# Side-chain replacements in a nanobody against a Pseudomonas phosphopantetheine-binding protein

Target, a phosphopantetheine-binding protein from Pseudomonas: MQELNGGTQDTYERFLAVLQSFNQQGSQLLPDTYLTAIGIDSLTTISLLVELEVQLGIVIADEQLSADMFDTVQTLWNAIERQVL

Starting nanobody, numbered sequentially rather than by an antibody scheme: QVQLVESGGGLVQAGGSLRLSCAASGSGFRFKVMGWYRQAPGKQREVVATSDPDGSTYYADSVKGRFTISRDNDKNTVDLQMNNLKPEDTADYYCRALNLDDDDGLETYWGQGTQVTVSS

All structures and binding effects described here come from computational prediction, not measurement.

## Contacts along the target's Ser42–Val54 stretch

Mutant Leu100→Glu; predicted target binding is preserved. In the starting design, this CDR3 leucine rests against the target's Ser42 and Ile46. Glutamate keeps only Ser42, while the binder's Leu106 picks up the target's Phe70. The hydrophobic contact from position 100 to Ile46 seems dispensable, and the starting design remains the current lead.

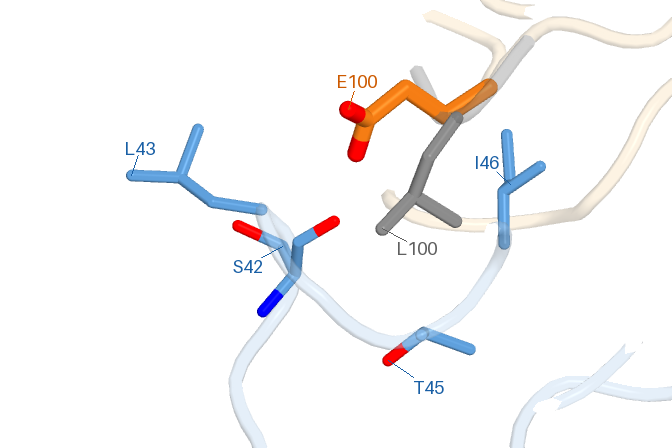
Leu100→Glu beside target Ser42, Thr45 and Ile46, with the old side chain gray, the new one orange and target residues blue. Only one of the repeated predictions is pictured each time, with dashes for its possible hydrogen bonds; a bond that most other predictions lack is treated as absent in the text.

Here Arg96→Ser/Leu98→Met/Leu100→Phe is examined. Predicted binding is greatly diminished by it. In the current lead, CDR3 Arg96 forms a salt bridge with the target's Glu53, and both leucines lie against its Ile46. The mutant cannot be placed reliably on the target. Serine has neither the charge nor the reach for that bridge, a plausible cause, though the replacements are not tested separately here.

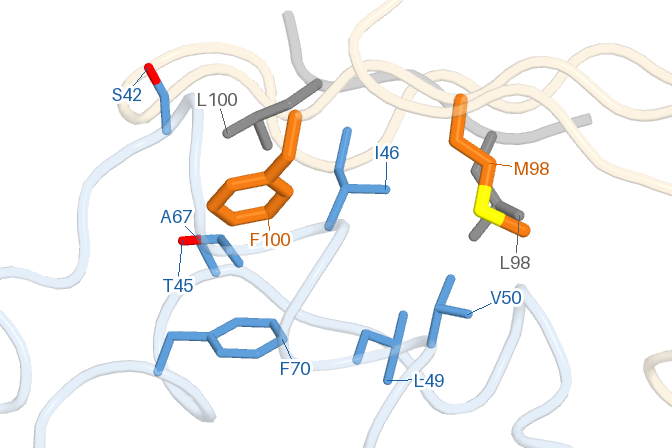
Leu100→Phe and Leu98→Met among target Ser42, Ile46, Leu49 and Val50.

Here is the call for Leu100→Ile: predicted binding is flat. The branched isomer holds on to the target's Ile46 and trades Ser42 for Thr45. One small packing contact apparently substitutes for another, and leucine stays.

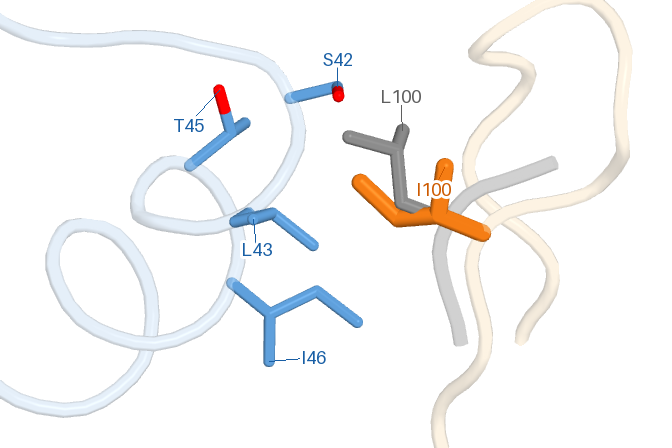
Leu100→Ile next to target Ser42, Thr45 and Ile46.

In this model, Val33→Asp/Thr50→Ile/Tyr58→Thr appears to leave the binder no better or worse at binding the target. In CDR1, Asp33 retains valine's contact with the target's Ile46 but gives up its Val50. In CDR2, Ile50 still meets target Val50, and Thr58 still meets target Val54. These positions seem accommodating, although opposing effects could cancel. None of the replacements is kept.

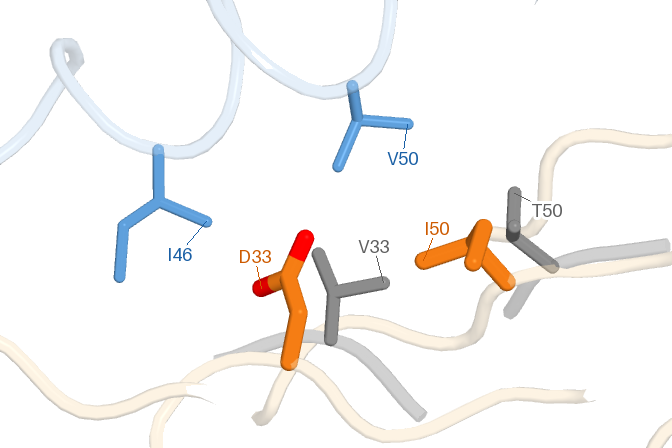
Val33→Asp and Thr50→Ile facing target Ile46 and Val50.

Mutant Leu100→Trp; modelled target binding is preserved. The large indole lies against the target's Ser42 and Thr45, letting go of Ile46. With acidic, branched and aromatic side chains all performing like leucine, position 100 probably sits at a forgiving edge of the interface. The current lead is unchanged.

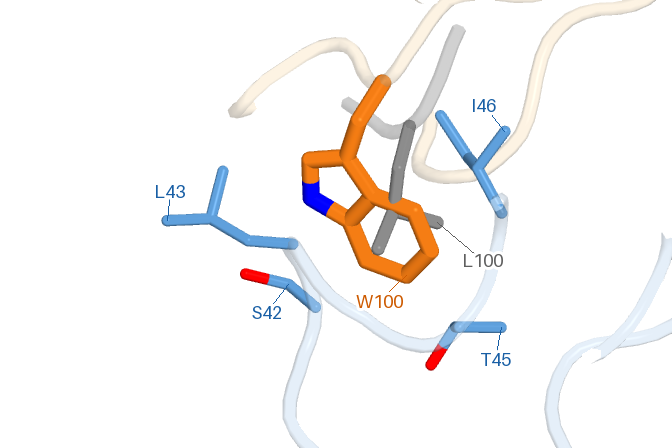
Leu100→Trp alongside target Ser42, Thr45 and Ile46.

## CDR3 and the surface around target Leu49

Here Leu106→Ile is examined. Predicted binding to the target is enhanced by it. This CDR3 leucine contacts the target's Ile46, Leu49 and Leu65. Isoleucine keeps Ile46 and Leu49, releases Leu65, and reaches Thr45 and Phe70, while the binder's Asp104 settles against target Ser42. Branching nearer the backbone probably fits this hydrophobic patch better. The mutant becomes the current lead.

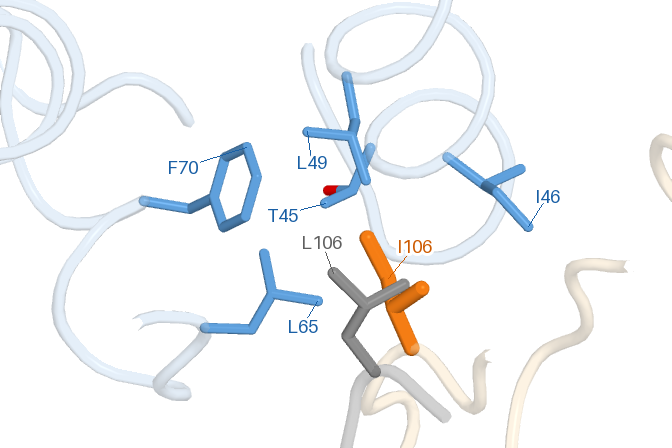
Leu106→Ile among target Thr45, Ile46, Leu49, Leu65 and Phe70.

Here is the call for Tyr58→Phe/Asn99→Asp/Ile106→His: predicted binding is sharply down. No dependable bound structure emerges. In the current lead, Tyr58 leans on the target's Val54, CDR3 Asn99 only grazes its Ile46, and Ile106 fills the hydrophobic patch. A polar imidazole in that patch is the likeliest problem, but the other replacements may contribute.

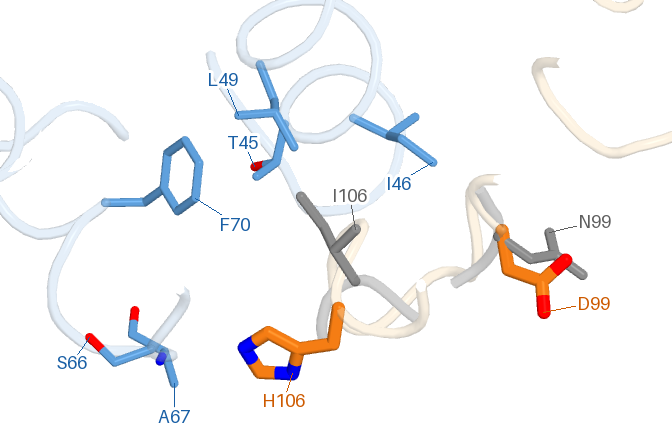
Ile106→His and Asn99→Asp, superimposed on the earlier design's pose, near target Ile46, Leu49 and Phe70.

In this model, Thr50→Leu/Leu98→Tyr/Asn99→Ile/Ile106→Lys appears to leave the binder far worse at binding the target. Again the bound arrangement is too uncertain to read. The replacements alter the residue facing target Val50, enlarge Leu98 and remove the amide of Asn99 beside target Ile46, and put a charge at 106. Burying lysine near the target's Leu49 and Phe70 would be costly, though its share is unknown. Ile106 stays.

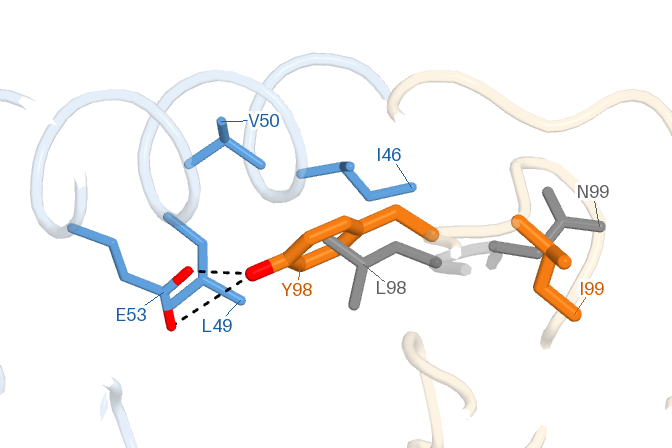
Leu98→Tyr and Asn99→Ile near target Ile46, Leu49, Val50 and Glu53.

## The CDR1 and CDR2 flank

Mutant Tyr58→Leu; predicted target binding is enhanced. Where the CDR2 tyrosine touches only the target's Val54, leucine also meets Val50 and Glu51. Elsewhere, the binder's Arg96 gains a salt bridge to target Asp62. A flexible aliphatic side chain may follow this helix surface more closely than a flat ring does. Leu58 joins the current lead.

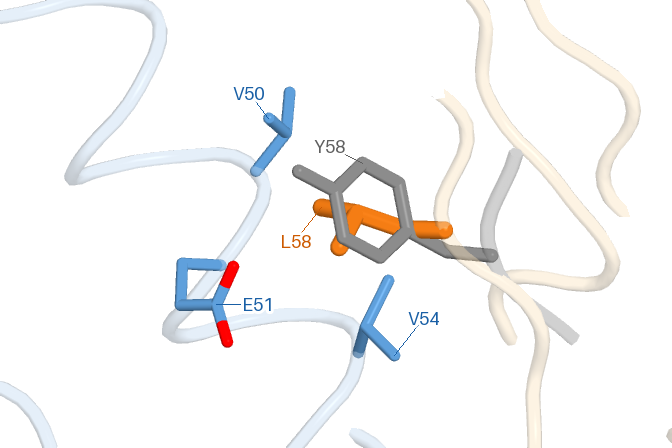
Tyr58→Leu against target Val50, Glu51 and Val54.

Here Gly28→Thr/Arg30→Ile/Val33→Asn/Asp104→Gly is examined. Modelled binding is enhanced by it. CDR1 positions 28 and 30 make no lasting target contact before or after, and Asn33 merely brushes Ile46 and Val50, against which valine packs. In CDR3, position 104 shifts from a faint touch on target Ser42 to one on Ala67.

The binder's Ile106 gains a backbone-to-backbone hydrogen bond with target Leu65, while Arg96 loses its bridge to Asp62 and Thr108 loses Leu65. Glycine may free the loop to make the new bond, but no single replacement can be credited. All are carried forward.

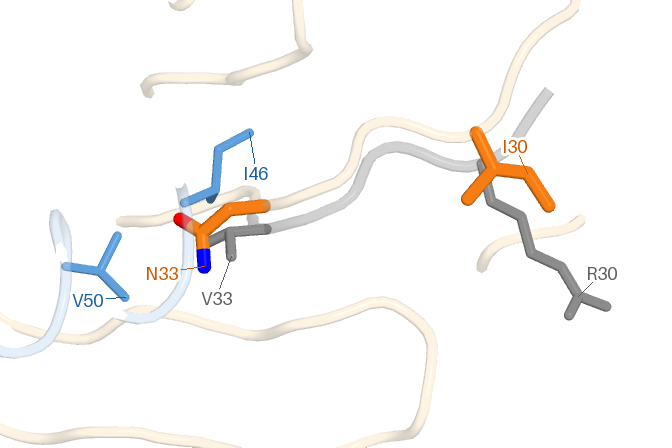
Val33→Asn and Arg30→Ile, shown with target Ile46 and Val50.

Here is the call for Lys32→Asp/Asp52→Ser/Asn99→Gln: computed binding is flat. CDR1 position 32 stays against the target's Ile46 despite the reversed charge, CDR2 position 52 remains out of steady contact, and Gln99 skims Ile46 as asparagine does. The binder's Leu100 slips off Ile46, and its Ile106 off Thr45, at no evident net cost. The current lead stands.

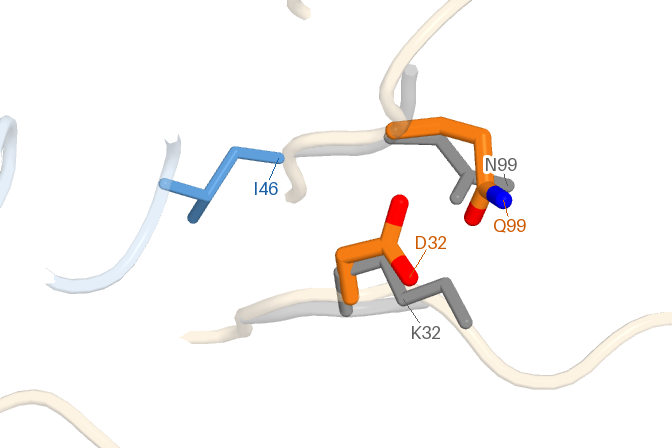
Lys32→Asp and Asn99→Gln beside target Ile46.

## CDR3 and the region of target Glu53 and Asp62

In this model, Arg96→Leu appears to leave the binder far worse at binding the target. Leucine cannot reproduce arginine's salt bridge with the target's Glu53, and no trustworthy complex is obtained. As a lone replacement, it shows the importance of Arg96 directly and suggests that losing arginine could also account for the earlier Ser96 result. Arginine is retained.

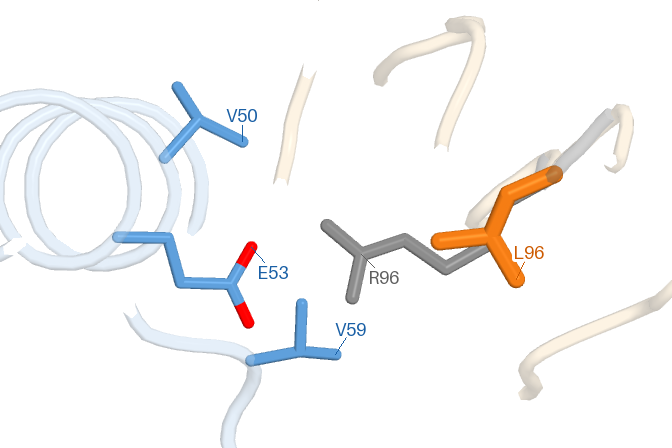
Arg96→Leu, superimposed on the earlier design's pose, near target Val50, Glu53 and Val59.

Mutant Asn99→Gln; predicted target binding is preserved. Both amides make only glancing contact with the target's Ile46, so the extra methylene apparently finds nothing to engage. The current lead keeps asparagine at this step.

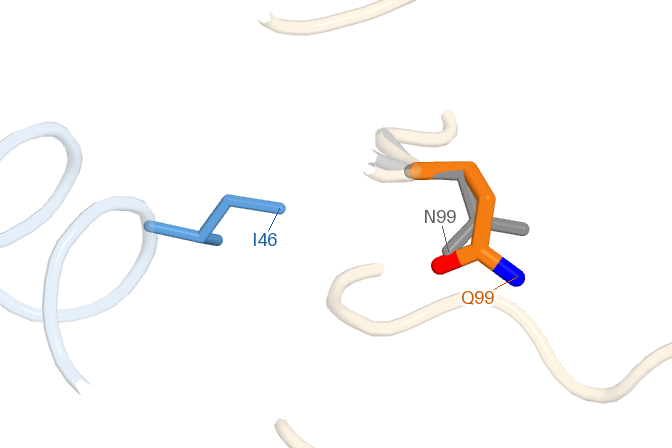
Asn99→Gln near target Ile46.

Here Asp54→Gly/Asn99→Gln/Thr108→Ser is examined. Predicted binding is enhanced by it. The binder's CDR2 position 54 has no stable target contact either way, and Gln99 still just grazes Ile46. In CDR3, Thr108 packs against the target's Asp62, whereas Ser108 hydrogen-bonds to it, and Arg96 regains its salt bridge there.

Since Gln99 is neutral alone, Ser108 is the most direct explanation, although removing Asp54's negative charge could also help against an acidic target. The whole mutant becomes the current lead.

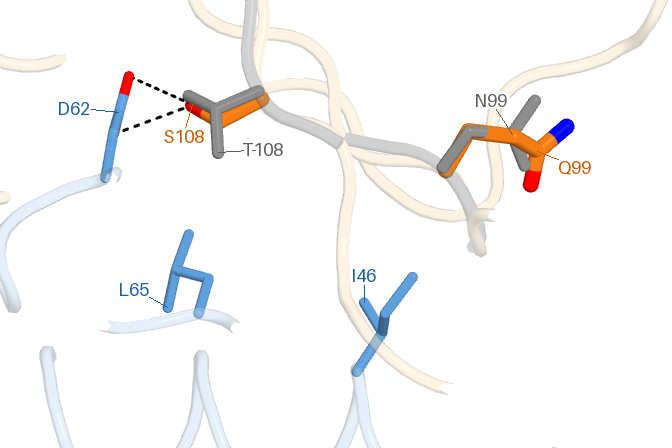
Thr108→Ser and Asn99→Gln with target Ile46, Asp62 and Leu65.

Here is the call for Ser108→Arg: predicted binding is down. Arginine exchanges serine's hydrogen bond for a salt bridge to the target's Asp62, and lies against Asp62 and Leu65. However, the binder's Arg96 loses Asp62, Ile106 loses its backbone bond to Leu65, and framework Arg45 leaves target Val59. The long side chain seems to displace more than it supplies, so serine stays.

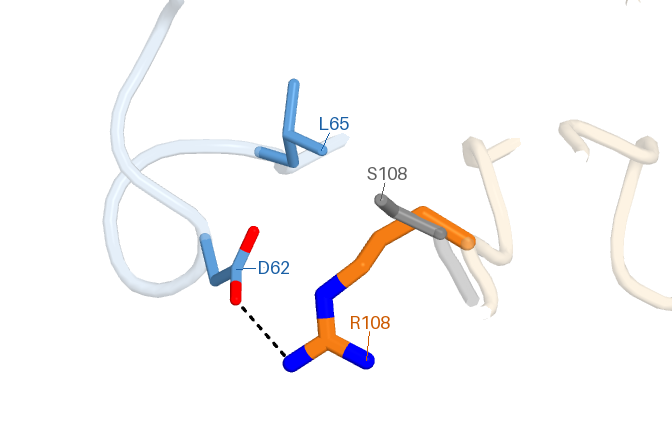
Ser108→Arg beside target Asp62 and Leu65.

## CDR2 and CDR3 around the target's Val50 helix

In this model, Leu58→Tyr/Asp103→Glu/Gly104→Leu appears to leave the binder much worse at binding the target. Tyrosine again reaches only the target's Val54, giving up Val50 and Glu51. In CDR3, Glu103 loses aspartate's faint contact with target Ala67, and Leu104 brushes Leu65, Ser66 and Ala67. The backbone bond from Ile106 to Leu65 disappears. Undoing the favorable Leu58 and restricting the loop at 104 may both contribute. The mutant is set aside.

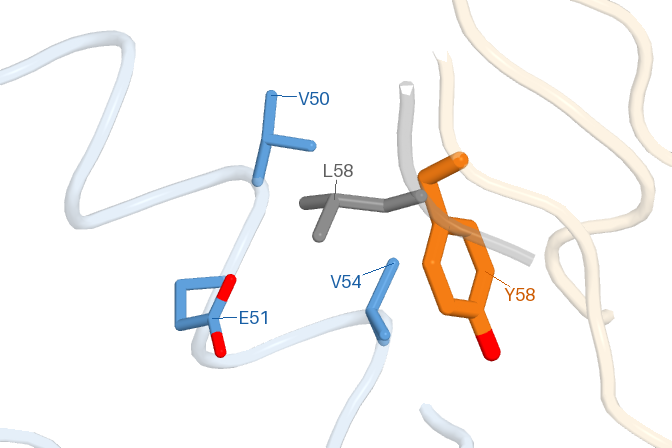
Leu58→Tyr facing target Val50, Glu51 and Val54.

Mutant Leu58→Lys; computed target binding is preserved. Lysine covers the same target residues as leucine, Val50, Glu51 and Val54, and adds a salt bridge to Glu51. Its methylenes presumably stand in for leucine, while the bridge may only repay the cost of pulling the charges from water. Leucine remains in the current lead.

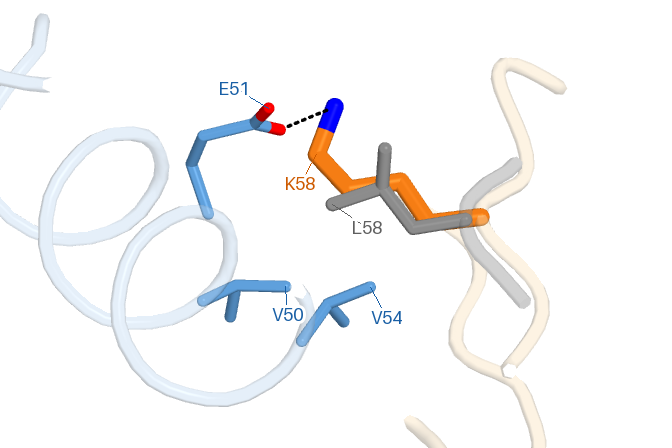
Leu58→Lys along target Val50, Glu51 and Val54.

Here Leu98→Lys is examined. Predicted binding is diminished by it. Leucine contacts the target's Ile46; lysine extends to Leu49 and Val50 as well and forms a salt bridge with Glu53. Arg96 also gains a hydrogen bond to the backbone of target Ile60. The added contacts do not explain the decline. One possibility is the cost of burying a charge among hydrophobic residues, near an acid already paired with Arg96. Leu98 stays.

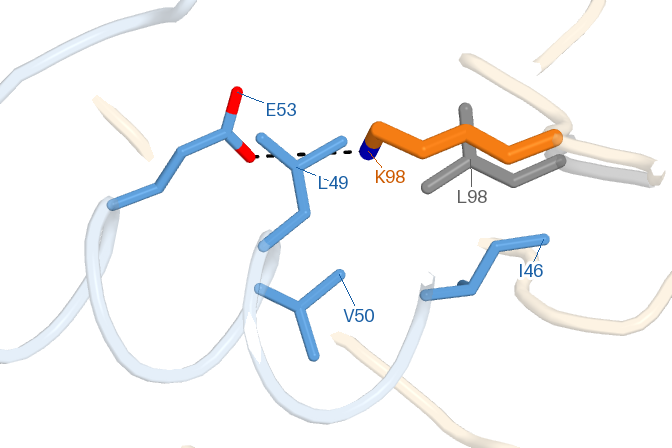
Leu98→Lys among target Ile46, Leu49, Val50 and Glu53.

Here is the call for Asn33→Ser/Tyr59→Met/Leu98→Pro/Gly104→Glu: modelled binding is steeply down. The replaced positions keep their partners: 98 packs against target Ile46, while 33 skims Ile46 and Val50, CDR2 position 59 skims Val54, and 104 skims Ala67. Elsewhere, the binder's framework Arg45 and Trp110 both leave target Val59, and Ile106 loses its backbone bond. Adding proline and removing glycine may reshape CDR3, but the causes cannot be separated. The current lead is retained.

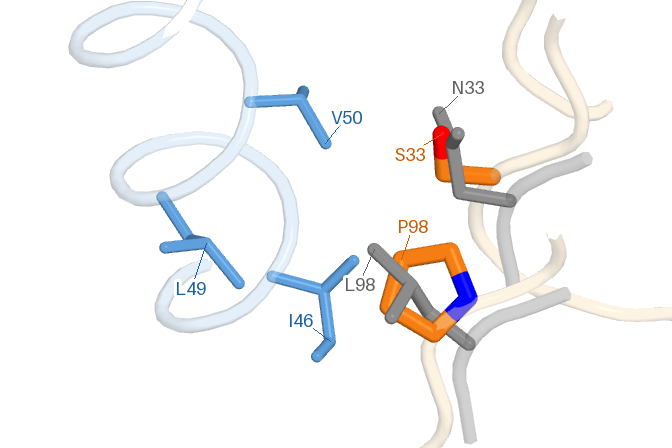
Leu98→Pro and Asn33→Ser near target Ile46, Leu49 and Val50.

## The complete interface

The best design overall carries Gly28→Thr/Arg30→Ile/Val33→Asn/Asp54→Gly/Tyr58→Leu/Asn99→Gln/Asp104→Gly/Leu106→Ile/Thr108→Ser. It is predicted to bind far better than the starting nanobody, with a confidently modelled interface.

Its sequence is: QVQLVESGGGLVQAGGSLRLSCAASGSTFIFKNMGWYRQAPGKQREVVATSDPGGSTLYADSVKGRFTISRDNDKNTVDLQMNNLKPEDTADYYCRALQLDDDGGIESYWGQGTQVTVSS

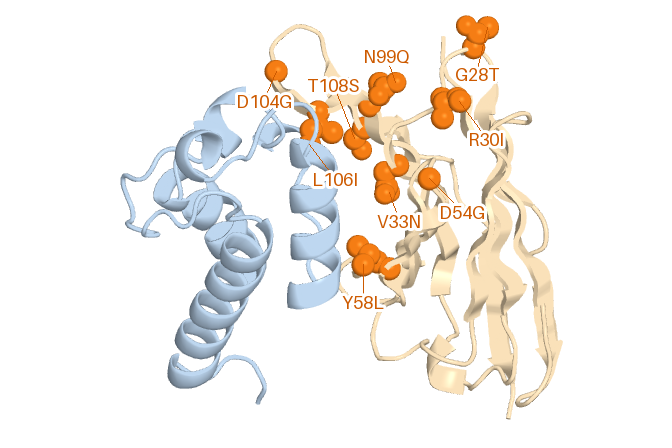
The whole final complex, with the target pale blue, the binder pale orange and side chains that differ from the start as orange spheres.

The predictions favor a binder that covers the target's hydrophobic helix face and pairs with the acids beside it. Arginine at binder position 96 bridges target Glu53 and Asp62. Framework Tyr37 hydrogen-bonds to Glu53 and Trp110 to Asp62, and both join Arg45 in packing against target Val59. A small hydroxyl side chain at 108 appears to suit Asp62.

For packing, the predictions favor isoleucine at 106, against target Thr45, Ile46, Leu49, Leu65 and Phe70, and leucine at 98, against Ile46. Position 58 does well with leucine or lysine lying across target Val50, Glu51 and Val54. Glycine at 104 accompanies the backbone bond from Ile106 to Leu65, which is missing from both mutants that replace this glycine. Position 100 accepts varied chemistry.

The predictions argue against removing Arg96, putting lysine at 98 or arginine at 108 and, less certainly, placing polar side chains at 106 or restricting the CDR3 backbone. On this target, a new salt bridge is not enough by itself: the favored designs keep the hydrophobic packing and existing polar contacts intact.